User: The target is the secretion system C-terminal sorting domain-containing protein from Ignavibacteria.

Target sequence: MTFPEDPLVDVKDDISSEYDYFLFQNYPNPFNPITTIKYSIKHSGFVSLKVFDILGREIASLVSDVQPEGNHSYIFDGQNLTSGVYFISLTVEGIVISSKMIVAK

Starting minibinder: MLEELREIYAKFLRAKSKEEFEEVREEFADFILEFLNKSNEKYLELWQKAREEKIAERKAKGIPYSDERERFIEFLRAFLKLLEKLEQ

Advisor: Every structure and outcome here is predicted, and none is measured.

User: Is E19->K + I32->M + W47->F in the binder likely to strengthen binding?

Advisor: No, it probably weakens it, so the starting design remains the incumbent. W47, on helix 3, lies against target F52, I54, L55, G56 and F87, and the smaller phenylalanine no longer reaches I54. On helix 2, M32 keeps target F87, A29 loses target V85, and position 19 has no lasting contact either way.

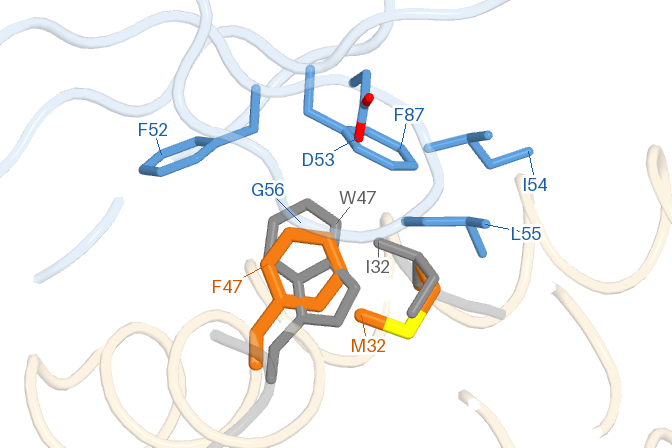
W47->F and I32->M near target F52, I54 and F87, with old side chains gray, new ones orange and target residues blue. Each close-up shows one of several predicted models, with close polar atoms joined by dashes; the text goes by what most predictions agree on, which may be fewer bonds.

User: Is the D30->H + I32->V + N37->Q candidate predicted to bind more strongly?

Advisor: No, it appears to bind far more weakly. In the incumbent's helix 2, D30 forms a salt bridge with target K100, I32 rests on target F87, and N37 hydrogen-bonds to the backbone of target S98. The candidate cannot be placed reliably, so its contacts are unknown.

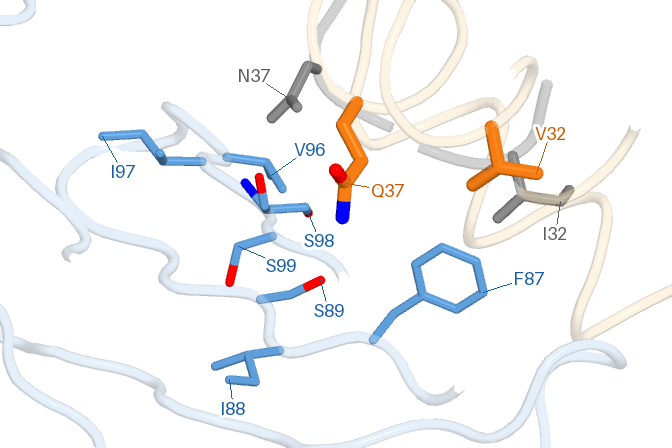
N37->Q and I32->V overlaid on the incumbent's pose, near target F87 and S98.

User: Should D30->E + I32->H + Q48->H be avoided?

Advisor: Yes, predicted binding drops sharply, and no dependable pose emerges. Glutamate keeps the charge that suits target K100, but histidine puts a polar ring where I32 meets target F87, a plausible cost. Helix 3's Q48, against target F52, changes too, so the blame is uncertain.

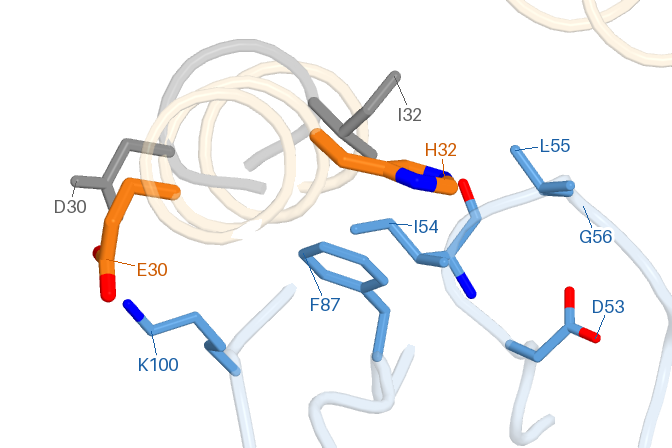
I32->H and D30->E overlaid on the incumbent's pose, near target F87 and K100.

User: Is I32->M + N40->A + R71->G likely to strengthen binding?

Advisor: No, it probably weakens it greatly. M32 still meets target F87. Loop position 40 stops grazing target G94 and V96, while on helix 4, position 71 leaves target L55 and F72 leaves target I54. These losses look modest, so glycine may also be destabilizing the helix.

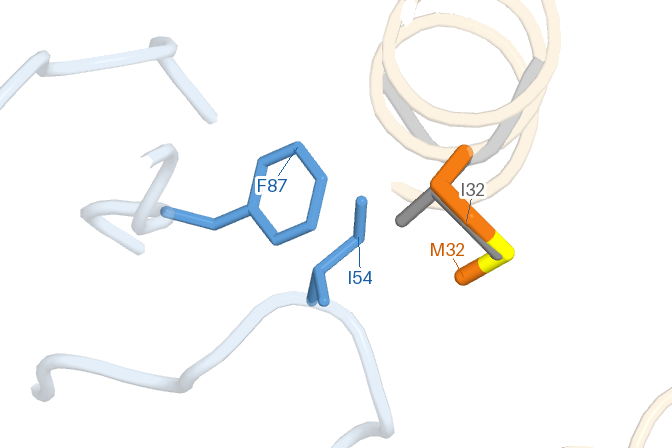
I32->M beside target I54 and F87.

User: Is D30->N + L44->I + Q48->N predicted to bind more strongly?

Advisor: No, it appears much weaker. Neutral N30 reduces the salt bridge with target K100 to a hydrogen bond. On helix 3, I44 keeps target F52 and adds target V96, but the shorter N48 only skims F52. Lost charge and reach may both matter.

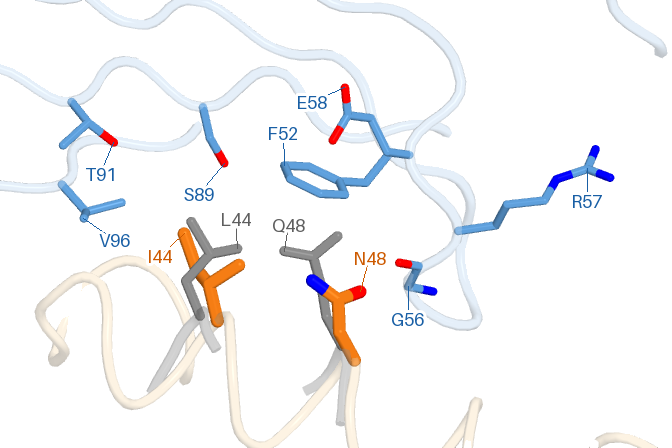
L44->I and Q48->N near target F52 and V96.

User: Should N37->Q + W47->V + R71->L be avoided?

Advisor: Yes, expected binding falls steeply, leaving no trustworthy placement. Valine probably cannot cover the hydrophobic patch that W47 spans between target F52 and F87. N37's hydrogen bond and R71's light touch on target L55 are also at risk.

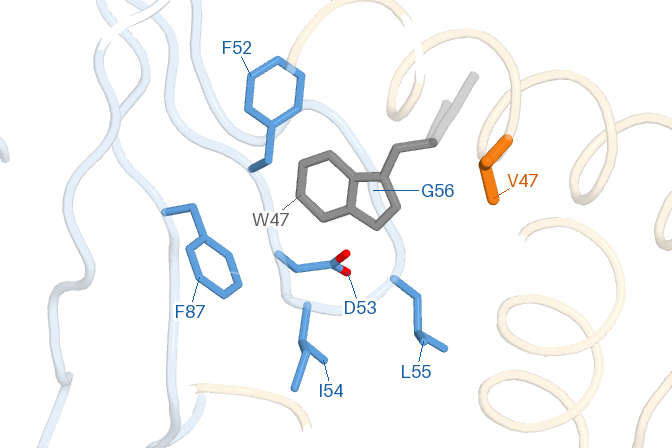
W47->V overlaid on the incumbent's pose, near target F52, I54, L55 and F87.

User: Is R25->L + F28->Y + Q48->I likely to strengthen binding?

Advisor: No, it probably weakens it. On helix 2, position 25 still grazes target I54, and Y28 keeps its contact there while adding a hydrogen bond to that backbone. I48 stays on target F52. However, A29 loses target V85 and L33 loses target F87, which may outweigh the new bond.

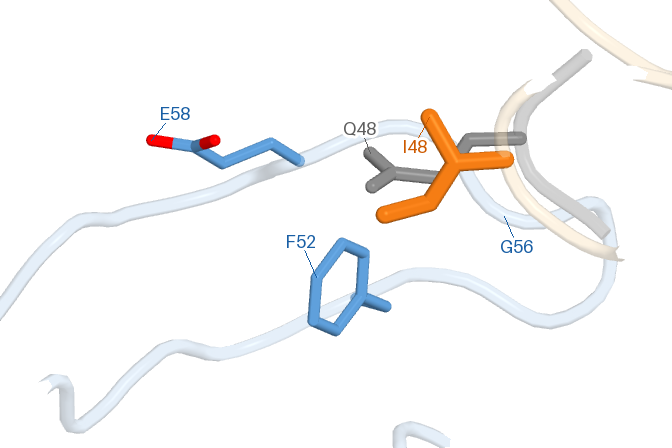
Q48->I beside target F52, G56 and E58.

User: Is N40->I + F72->I + F75->L predicted to bind more strongly?

Advisor: No, it appears far weaker. With both helix 4 rings replaced, I72 keeps target L55 but loses target I54, and L75 only brushes L55. I40 has no stable contact. The binder shifts, pairing E26 with target K100 but drawing E41 off target T91 and G94.

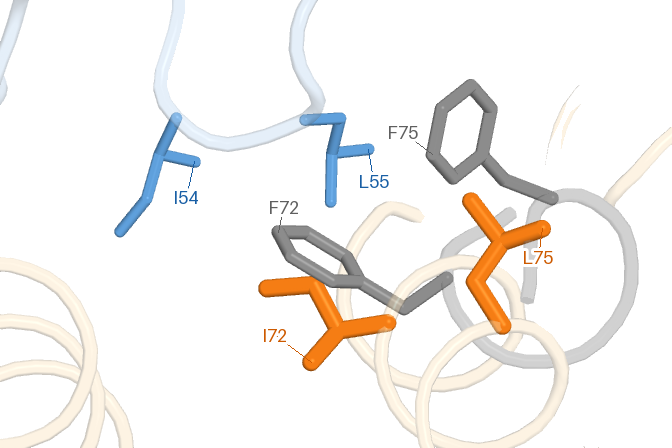
F72->I and F75->L beside target I54 and L55.

User: Should L44->A + R51->M + F72->W be avoided?

Advisor: Yes, modelled binding drops. On helix 3, M51 removes a positive charge near target R57 and settles on target L55, while W72 retains target I54 and L55. But the small A44 loses target F52 and L36 loses target F87, suggesting that reduced hydrophobic coverage outweighs the charge relief.

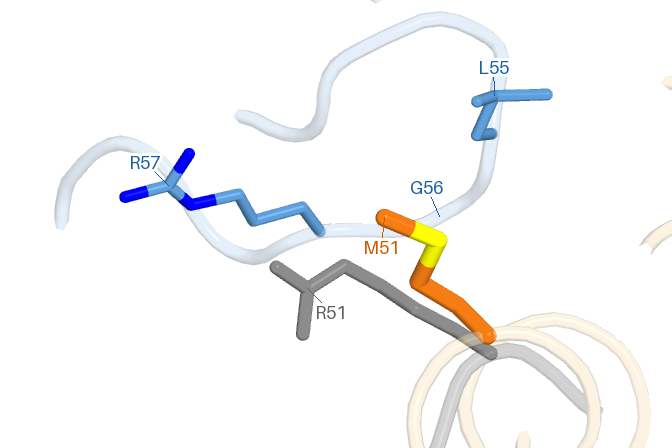
R51->M near target L55, G56 and R57.

User: Is F28->V + L33->M + N37->Q likely to strengthen binding?

Advisor: No, it probably weakens it considerably. V28 retains target I54, and M33 keeps target F87, S98 and S99 while adding K100. Q37, however, loses the hydrogen bond to target S98. Its extra methylene may misplace the amide, although this candidate does not isolate that effect.

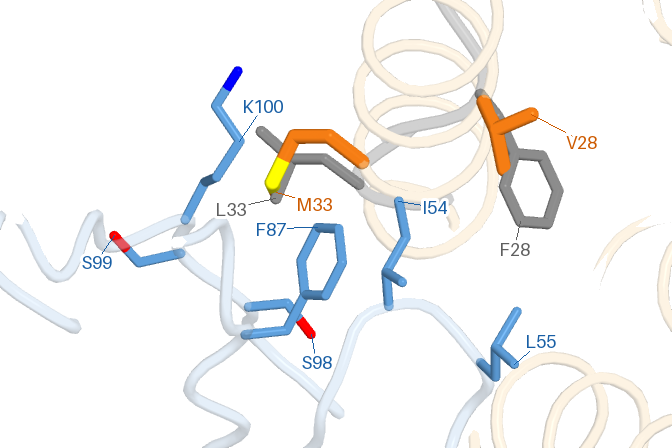
L33->M and F28->V near target I54, F87, S98 and K100.

User: Is F28->I + R51->E + F75->Y predicted to bind more strongly?

Advisor: No, it appears much weaker. E51 might have paired with target R57, but lies on target L55 instead, and the binder's R71 now brings its own positive charge near R57. I28 and Y75 keep their partners, while W47 loses target I54, another possible cost.

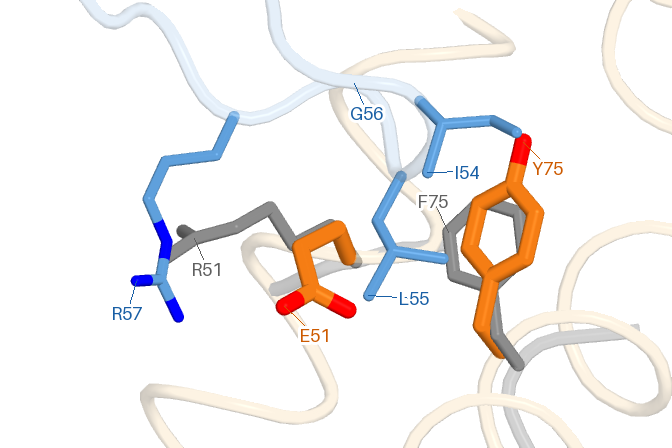
R51->E and F75->Y near target L55 and R57.

User: Should Q48->R + R51->H + L82->A be avoided?

Advisor: No, it boosts predicted binding and becomes the incumbent. R48 still lies along target F52 and adds a salt bridge to target E58. H51 withdraws from target G56 and R57, ending the like-charge encounter. W47 gains a hydrogen bond to the backbone of target I54, and R71 settles on target L55. Position 82, on helix 4, is outside the interface, so better charge matching is a plausible explanation.

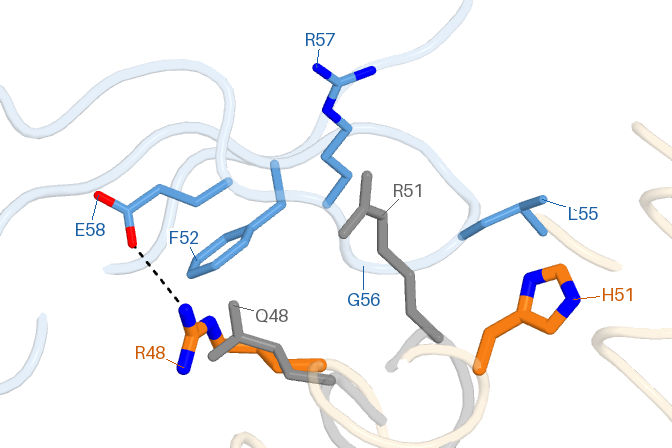
Q48->R and R51->H near target F52, R57 and E58.

User: On this new incumbent, is A29->F + L36->G + S39->F likely to strengthen binding?

Advisor: No, it probably weakens it severely, and the pose is unresolved. A29 sits close to target I54, V85, F87 and K100, where a ring may not fit. Glycine removes L36's side chain from target F87 and S98, and F39 adds bulk where the loop grazes target V96.

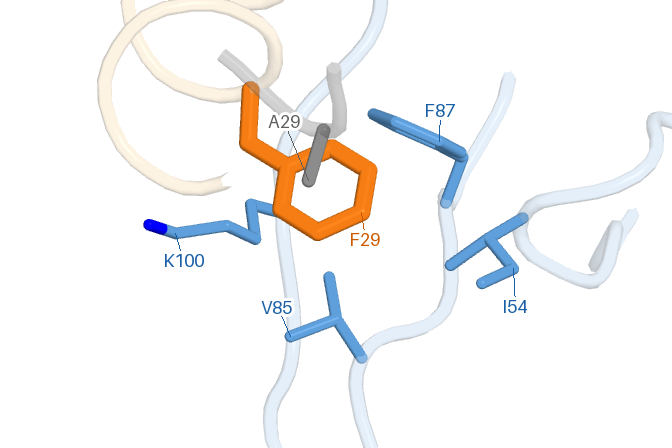
A29->F near target I54, V85, F87 and K100.

User: Is F28->K + L44->K + F75->Y predicted to bind more strongly?

Advisor: No, it appears far weaker, with no reliable placement. In the incumbent, F28 covers target I54, L44 covers target F52 and V96, and F75 meets target L55. Burying charged lysines against such nonpolar surfaces is probably costly.

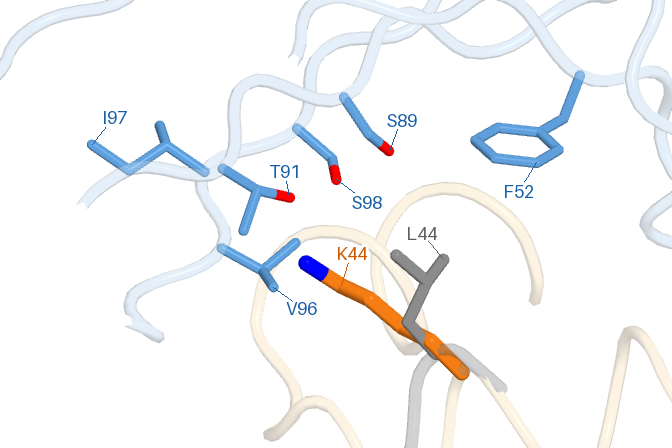
L44->K overlaid on the incumbent's pose, near target F52 and V96.

User: Should F28->L + S39->G + F72->I be avoided?

Advisor: No, it improves predicted binding and takes over as incumbent. Where S39 only grazes target V96, G39 makes a backbone-to-backbone hydrogen bond, perhaps because glycine lets the loop bend toward the strand. L28 and I72 give up target I54 and L36 leaves target F87, but E26 gains a salt bridge with target K100, and R71 with target D53. No single substitution can take the credit.

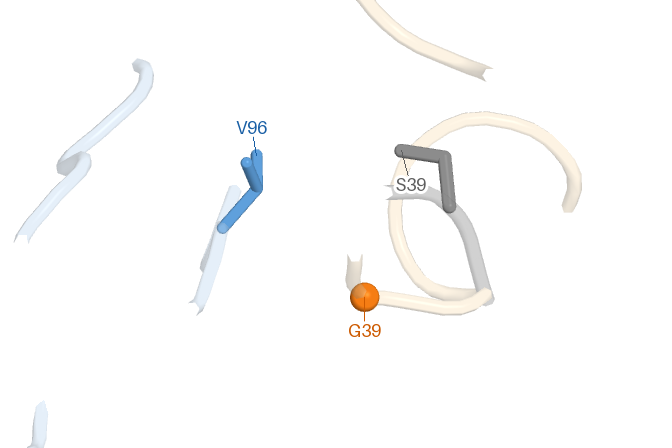
S39->G beside target V96.

User: Is L13->K + W47->F + L80->I likely to strengthen binding?

Advisor: No, it probably weakens it greatly, and no credible pose results. Phenylalanine is smaller than tryptophan and lacks the ring NH that can bond to the backbone of target I54. L13 on helix 1 and L80 on helix 4 lie outside the interface, though replacing them could disturb the fold.

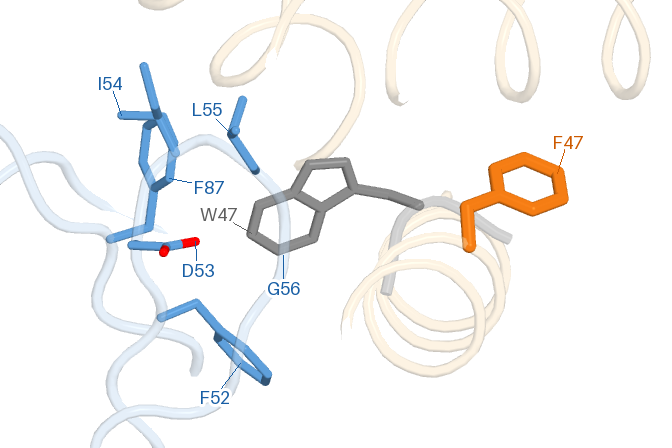
W47->F overlaid on the incumbent's pose, near target F52, I54 and F87.

User: Which design is best overall?

Advisor: The one carrying F28->L + S39->G + Q48->R + R51->H + F72->I + L82->A, which is predicted to bind far better than the start, with a confidently modelled interface.

Final sequence: MLEELREIYAKFLRAKSKEEFEEVREELADFILEFLNKGNEKYLELWRKAHEEKIAERKAKGIPYSDERERIIEFLRAFLKALEKLEQ

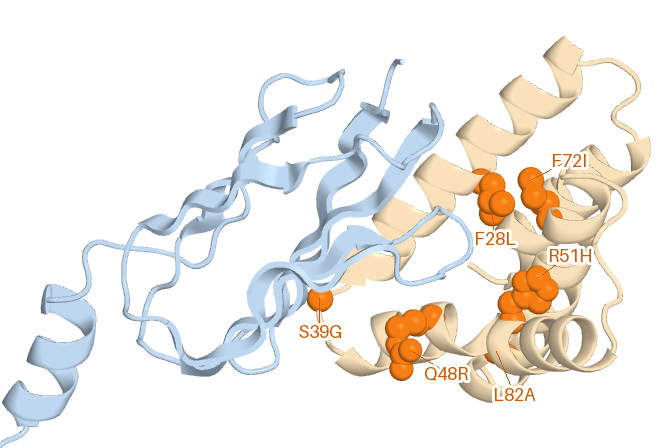
The final complex, with the target pale blue, the binder pale orange and side chains that differ from the start as orange spheres.

User: What does this target want from a binder?

Advisor: The predictions favor broad hydrophobic coverage: tryptophan at 47 across target F52, I54, L55, G56 and F87, aliphatic I32 and L33 on target F87, L44 on target F52 and V96, and I72 and aromatic F75 on target L55.

Around that core, they favor hydrogen bonds to the target's backbone, from the short amide of N37 to target S98 and from flexible G39 to target V96. They also favor matched charges, with acidic E26 and D30 at target K100 and R71 at target D53. R48 lies on target F52, though its bridge to target E58 does not persist in the final model.

They disfavor candidates that shrink W47, lengthen N37, replace I32 or D30, crowd position 29, or put lysine on the hydrophobic patch. Because substitutions come in groups, each single-position preference remains an inference.